Student: A methionine on this target, a response regulator receiver protein from Geovibrionaceae, is surrounded by side chains from two helices of an 87-residue minibinder.

The target sequence is MAYRILLAEDNEMEQSALKDIFTSEGYQVDSVSNGLFALDKVKDNEYHLIVTDLVMPVSDGIQFLYSLSSLDREIPVIVLTGYDNIENMLSAYQMGAIDVLYKPYDVDKLLDLCRKILENRI

The starting binder is SILSVDYQAKEQKKQLKELLEQIKEAGADTKVQEKIVALFVKNVNEAVKAKDPEEALKELYQDLDVLATHFQYVIRKAEEKQAAEAQ

Modelled complex:
Amino acid sequence: MAYRILLAEDNEMEQSALKDIFTSEGYQVDSVSNGLFALDKVKDNEYHLIVTDLVMPVSDGIQFLYSLSSLDREIPVIVLTGYDNIENMLSAYQMGAIDVLYKPYDVDKLLDLCRKILENRI
Amino acid sequence: SILSVDYQAKEQKKQLKELLEQIKEAGADTKVQEKIVALFVKNVNEAVKAKDPEEALKELYQDLDVLATHFQYVIRKAEEKQAAEAQ
């Protein structure tokens, strides 16, 4: 059984690069470019993990996390962000993010985190 | 900094293209990475024509840093596969 990841990233190049890597590791990946599309996907589909950028146009990652927390679903969320602002990091954790990684993150560390989260779901 | 916008643009494009060549040399499929490089080159070329080229290129350096980590991961995985097949 393949795990399903929702990837929310507005940068087309970074979205494509990460989607390619997740797919090569055997994950099923849906990708969206903003938090509104991400929320729509969560309402219509079951995901085992969400990976989201903190800063996105239209609906940023903090707004997405807030909206997600109001749904009766516990989906682990990893936040990827280019910000090193502690206030934004703390806000992500307060809104339910299980971890926050700063760009440029180590791809191996991201993949190790994904495996640990997904394997511990049972 | 006295480095020209044109020099900065050239260096950014060169770095990512060199990583792409390393993926090819490792024997991996490069279709996704070729598409990413083409988009990056287009964005750099647009940045040098922007109202504030220095700021536009600064944002692309951040993208380059992220993309480089992904390309380097792909290179390493491709080299591991080649080594395993040679045993």

How do they fit together?

Tutor: All structures and binding effects here are model predictions, so experiments might show something different. That methionine is target M13. Binder helix 2 lies along target E12 to D20, while helix 3 runs from M13 toward a nonpolar patch around target I21, Y105 and V107. Replacements always refer to the binder, and each mutant builds on the working design, the best so far.

Student: My claim is that L39K makes a better binder. Agree or disagree?

Tutor: Disagree; it is predicted to bind worse. L39, on helix 2, rests against target E12 and M13, and the lysine mutant has no reliable pose. A charged tip might suit E12, but leucine probably covers the methionine better. L39 stays.

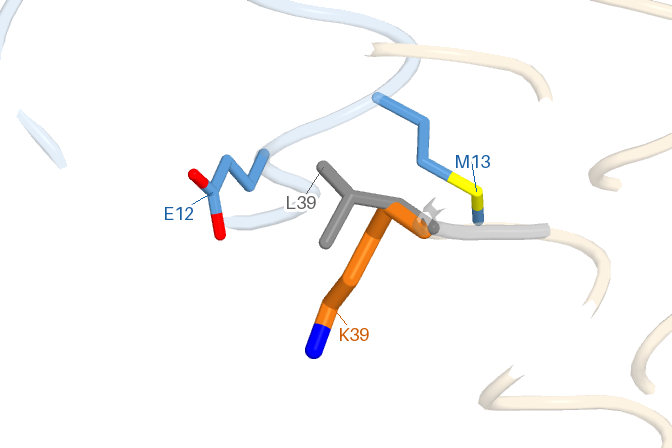
L39K is overlaid on the earlier pose near target E12 and M13, with the old side chain gray, the new one orange and target residues blue. Throughout, dashed lines are the polar contacts of just the one model drawn; the description keeps to bonds found in a majority of the models.

Student: Is N43W/H70L beneficial, detrimental or neutral?

Tutor: Detrimental, by prediction, so neither is kept. N43 on helix 2 only grazes target M13. H70 on helix 3 contacts target A17, L18, I21 and V107 and hydrogen-bonds to Y105. The mutant cannot be placed with confidence, and either replacement could be responsible.

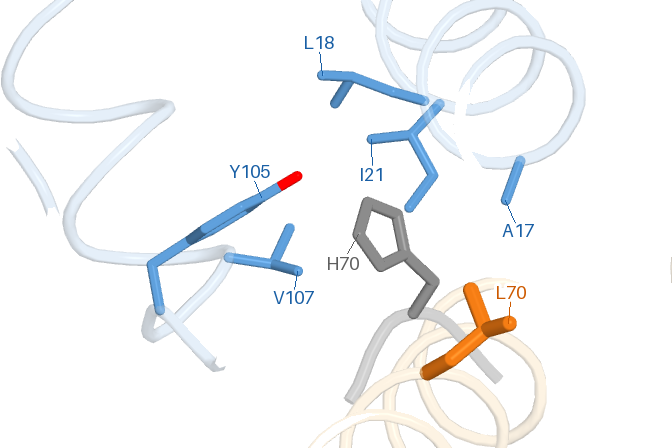
H70L is overlaid on the earlier pose among target A17, L18, I21, Y105 and V107.

Student: True or false: N43F/L67Y costs some binding.

Tutor: True, predicted binding is lost, and the pair is dropped. L67 on helix 3 sits against target M13 and E14. Two new rings near the methionine may crowd it, though there is no dependable pose to confirm that.

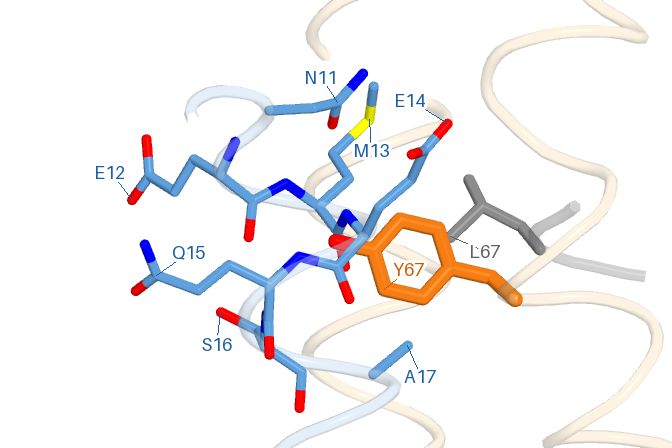
L67Y is overlaid on the earlier pose beside target N11 through A17.

Student: Would V66H be a step backward?

Tutor: Yes, modelled binding worsens, so valine stays. V66 on helix 3 fits among target E14, K103 and P104. The mutant's placement is uncertain; a histidine ring may be too bulky for that space.

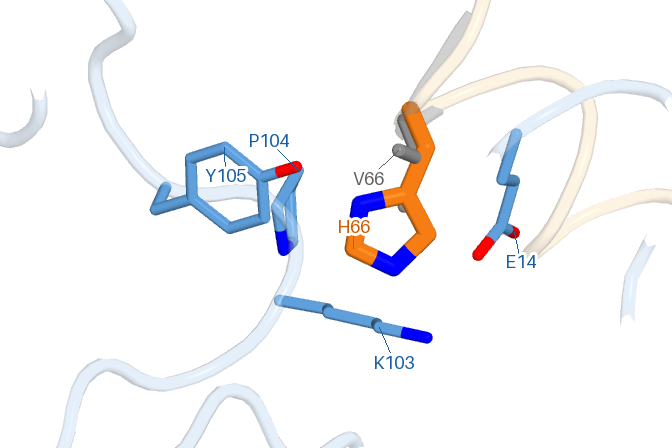
V66H is overlaid on the earlier pose near target E14, K103, P104 and Y105.

Student: What does Y61K do to affinity?

Tutor: It raises predicted affinity greatly, and this becomes the working design. Neither residue at this helix 3 position has a steady target contact, although binder V66 gains one with target Y105. The contacts hardly explain so large a gain. Lysine may favor the helix or complement the target's acidic surface.

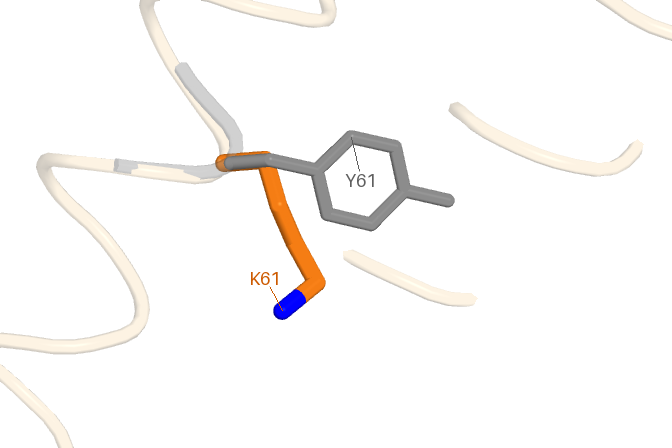
Y61K is shown with no target residue close enough to draw.

Student: I claim Y73S improves on that design. Do you agree?

Tutor: No, it is predicted to bind far worse. Y73 on helix 3 lies against target I21, V107, D108 and L111 and hydrogen-bonds to E25. Serine keeps a hydroxyl but presumably cannot reach E25 or cover the nonpolar patch, and no clear pose emerges. Y73 stays.

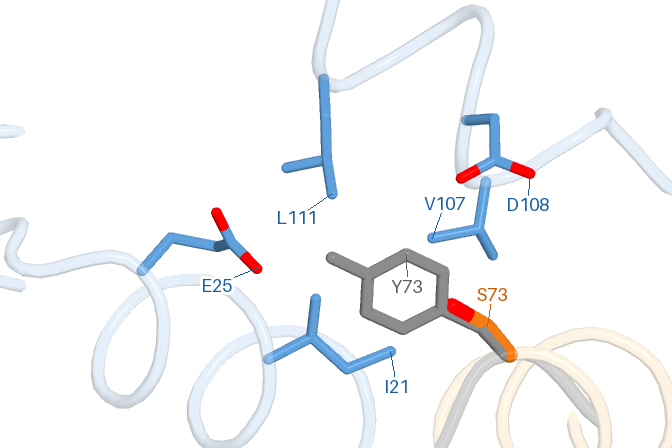
Y73S is overlaid on the earlier pose among target I21, E25, V107, D108 and L111.

Student: Which label fits E55K/T69P: beneficial, detrimental or neutral?

Tutor: Beneficial in the predictions, and both helix 3 replacements join the working design. Position 55 has no lasting target contact either way. T69 brushes target P104, Y105 and V107, proline brushes only Y105 and V107, and binder V66 loses its Y105 contact. These changes do not explain the gain, and neither replacement can take the credit alone.

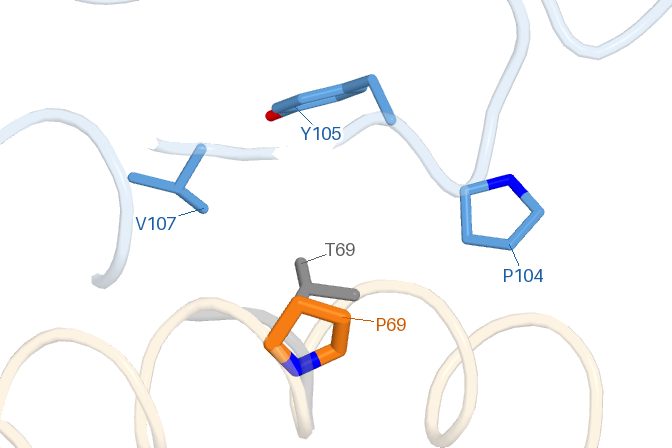
T69P is shown beside target P104, Y105 and V107.

Student: True or false: V32A/Y73N gives up some binding.

Tutor: True, the computed loss is large, and neither is kept. V32 on helix 2 normally touches target D20, while Y73 covers the patch around target I21. The mutant has no trustworthy pose. Given Y73S, losing the ring is the likelier cause, though V32A may contribute.

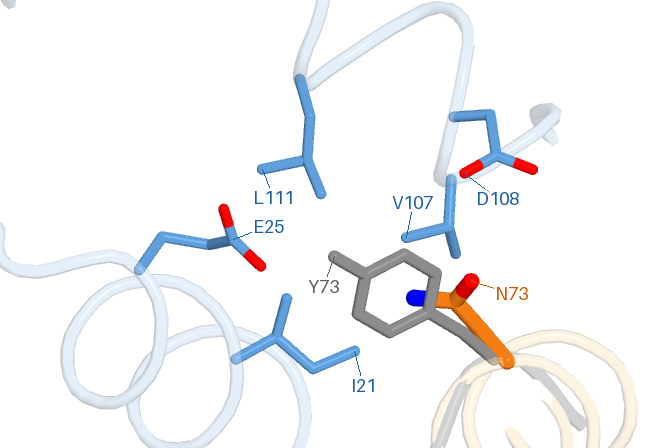
Y73N is overlaid on the earlier pose among target I21, E25, V107, D108 and L111.

Student: Would D65E/R76L set the binder back?

Tutor: Yes, predicted binding worsens, so both helix 3 positions stay as they are. Either acid at 65 leans on target P104, but leucine at 76 gives up arginine's salt bridge to target D108 and makes no steady contact instead. That lost charge pair is the probable cause, though it is not isolated.

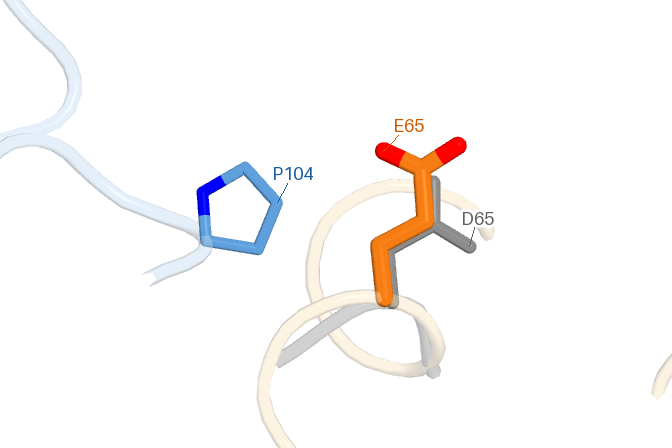
D65E is shown beside target P104.

Student: How does N43L/L67E affect affinity?

Tutor: It sharply reduces expected affinity and is set aside. No convincing pose remains, but glutamate would put a negative charge where L67 meets target M13 and the acidic E14. Repulsion and the cost of burying a charge are plausible, while the part played by N43L, at the edge of M13, is unknown.

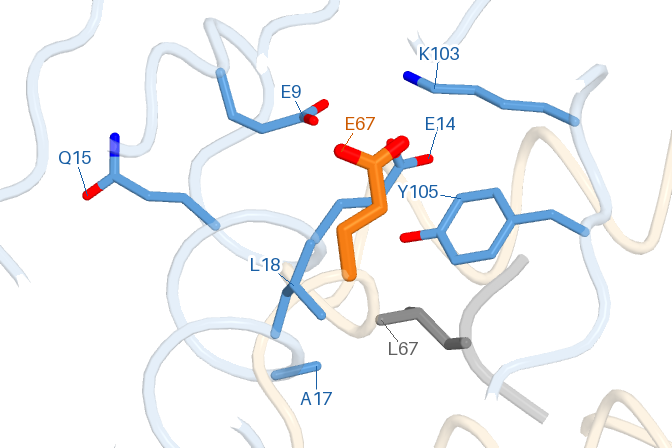
L67E is overlaid on the earlier pose near target E14, A17, L18, K103 and Y105.

Student: D63K binds better than the working design. Agree or disagree?

Tutor: Disagree; it is modelled as far worse and is not kept. D63 on helix 3 hydrogen-bonds to target N11 and touches M13, close to the like charge of E14. Reversing the charge sounds helpful, yet the mutant has no reliable pose. Perhaps a long, charged side chain fits poorly against the methionine.

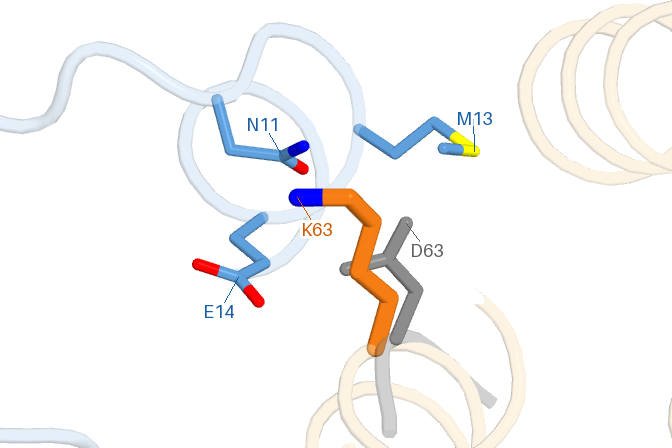
D63K is shown with target N11, M13 and E14.

Student: Choose a label for D63I/H70L: beneficial, detrimental or neutral.

Tutor: Beneficial, as predicted binding improves, and the pair enters the working design. I63 rests on target N11 and M13, losing the hydrogen bond but also the like charge near E14. L70 keeps target A17, I21, Y105 and V107, without histidine's L18 contact or hydrogen bond. Binder V66 trades target P104 for Y105, and Y73 loses target D108. Nonpolar packing seems to outweigh the lost bonds. H70L also appears in the unfavorable N43W/H70L, so its own contribution is unresolved.

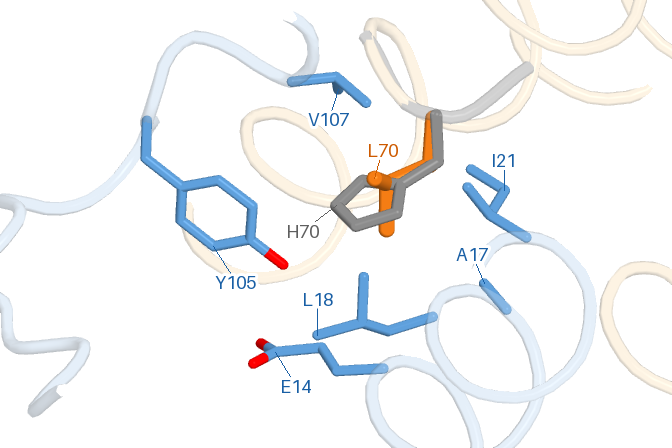
H70L is shown among target E14, A17, L18, I21, Y105 and V107.

Student: True or false: V66N/A86K weakens binding.

Tutor: False; predicted binding is retained, though without a gain the working design stands. N66 stays against target E14 and K103 and adds a hydrogen bond to E14, but loses Y105, while binder L70 loses target V107. These changes may cancel. Position 86, near the end of helix 3, holds no steady contact either way.

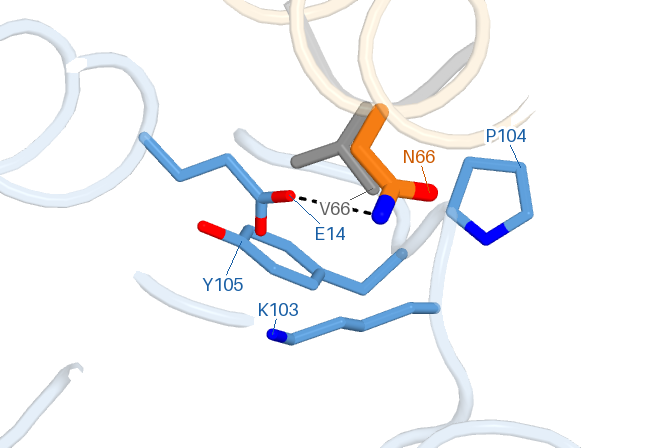
V66N is shown with target E14, K103, P104 and Y105.

Student: Is V66K a step backward?

Tutor: Yes, a large one in the predictions, so V66 remains. Lysine still touches target E14 and K103, but brings its positive charge close to K103's. The Y105 contact goes, as does binder L70's contact with target V107. The asparagine mutant tolerates those same losses, which points to repulsion or size.

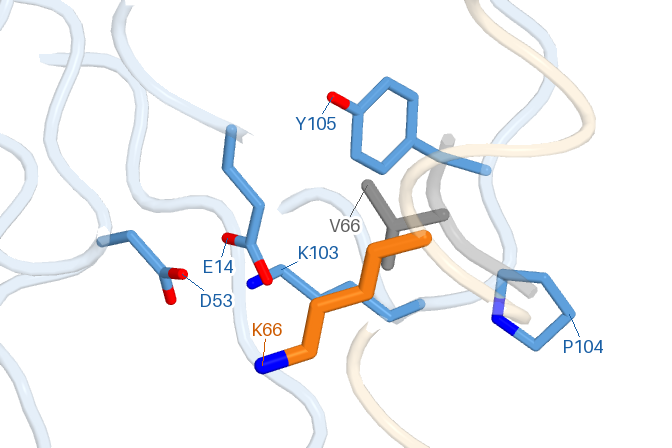
V66K is shown with target E14, D53, K103, P104 and Y105.

Student: What happens to affinity with I36F/I63K?

Tutor: Computed affinity falls steeply, and neither is kept. I36 on helix 2 nestles against target M13, S16 and A17, and I63 against N11 and M13. The mutant cannot be placed reliably. Phenylalanine may be too large, but lysine at 63 already fares badly alone and could account for the loss.

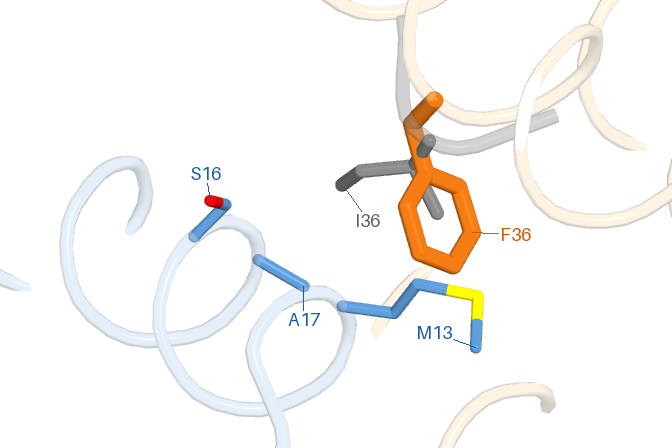
I36F is overlaid on the earlier pose near target M13, S16 and A17.

Student: Suppose I claim Q33M/V66N is the better binder.

Tutor: I disagree; it is predicted to be about equal and is not carried forward. On helix 2, Q33's hydrogen bond to target D20 gives way to methionine packing on A17, and binder V32 gains target S16. N66 again exchanges target Y105 for a hydrogen bond to E14, with binder L70 losing target V107. Gains and losses appear to balance.

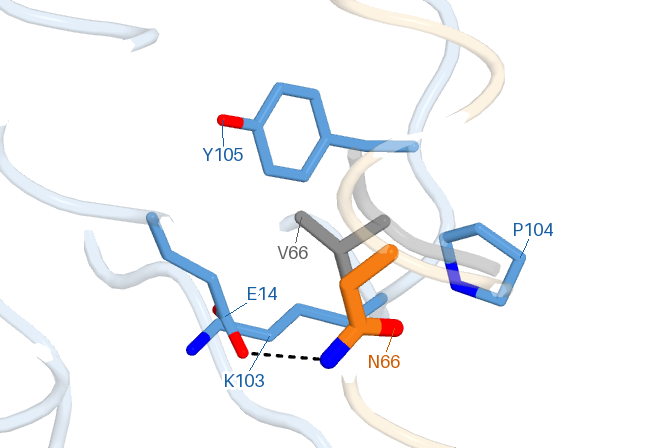
V66N is shown beside target E14, K103, P104 and Y105.

Student: Is F40Y/L70A beneficial, detrimental or neutral?

Tutor: Strongly detrimental, by prediction, so it is dropped. Either ring at 40, on helix 2, contacts target M13. Alanine at 70, however, only skims target A17, I21 and V107 and misses Y105. Binder L67 and V74 also lose target E14 and I21 respectively, although V66 regains P104. An underfilled patch at 70 is the likeliest explanation, with F40Y not ruled out.

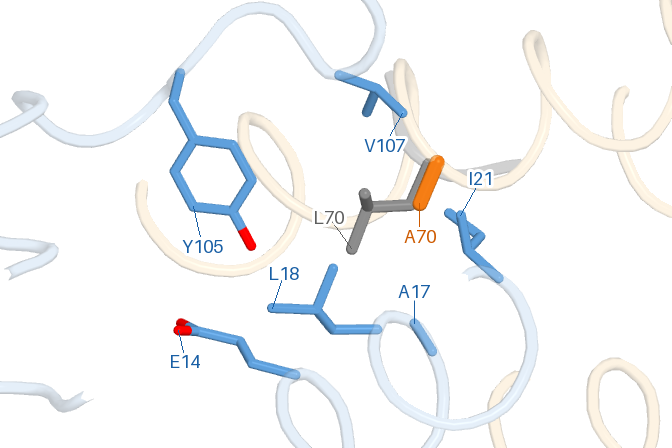
L70A is shown among target E14, A17, L18, I21, Y105 and V107.

Student: True or false: V66T costs binding.

Tutor: False; modelled binding holds about level, and valine stays. Threonine keeps target E14 and K103 but not Y105. Elsewhere binder V32 gains target S16 and I63 loses target N11. Threonine's similar size and branching probably make it an easy substitute.

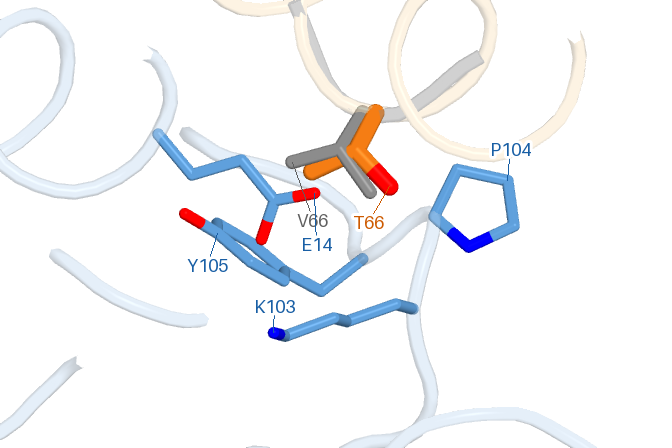
V66T is shown with target E14, K103, P104 and Y105.

Student: Would D29N/V66T be a step backward?

Tutor: No, the prediction is more like standing still, so the working design is unchanged. Position 29 lies in a loop with no steady target contact before or after. T66 keeps only target E14, while binder V32 gains target S16. A small polar residue again seems tolerated at 66.

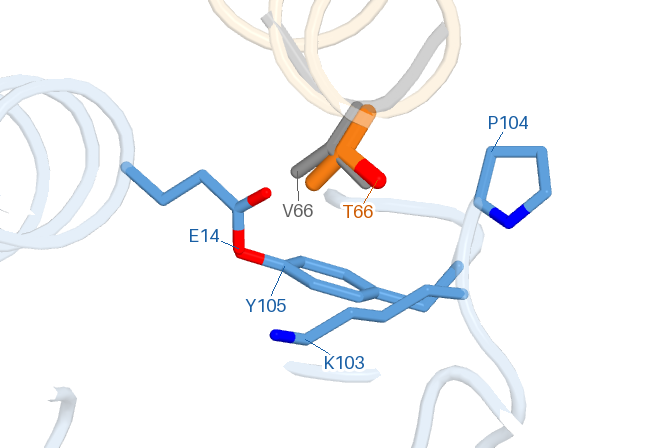
V66T is shown beside target E14, K103, P104 and Y105.

Student: Which design ranks best overall?

Tutor: The one carrying E55K/Y61K/D63I/T69P/H70L, which is predicted to bind far better than the start and has a confidently modelled interface.

Its sequence is SILSVDYQAKEQKKQLKELLEQIKEAGADTKVQEKIVALFVKNVNEAVKAKDPEKALKELKQILDVLAPLFQYVIRKAEEKQAAEAQ

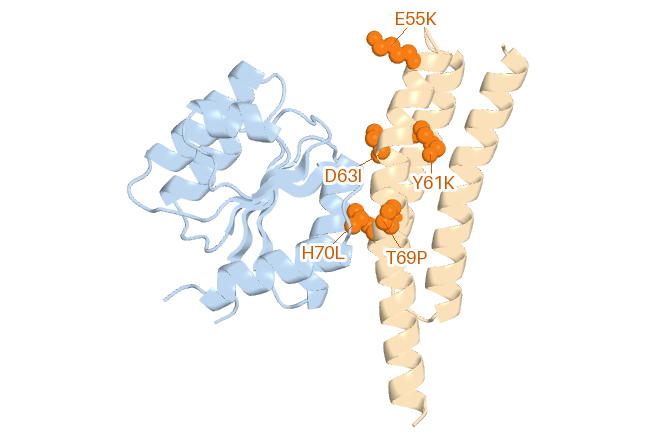
The whole final complex shows the target in pale blue and the binder in pale orange, with side chains that differ from the start as orange spheres.

Student: So what does this target want from a binder?

Tutor: The predictions favor nonpolar cover over two areas. Binder I36, L39, F40, I63 and L67 surround target M13, while L70, Y73 and V74 cover the patch around target I21. Position 70 appears to need more bulk than alanine, and 73 a tyrosine that both packs and reaches target E25. At the edges, binder Q33 hydrogen-bonds to target D20, though it seems replaceable, and R76 pairs with target D108. Position 66 suits a compact, uncharged residue such as valine, threonine or asparagine. Away from the main contacts, K61 is favored, as are K55 and P69 together.

The predictions argue against lysine at 39, 63 or 66, histidine at 66 and shrinking Y73. Less certainly, because the evidence comes from paired replacements, they disfavor glutamate or tyrosine at 67 and losing R76. A nearby acid on the target is not reason enough to put lysine in a packed position.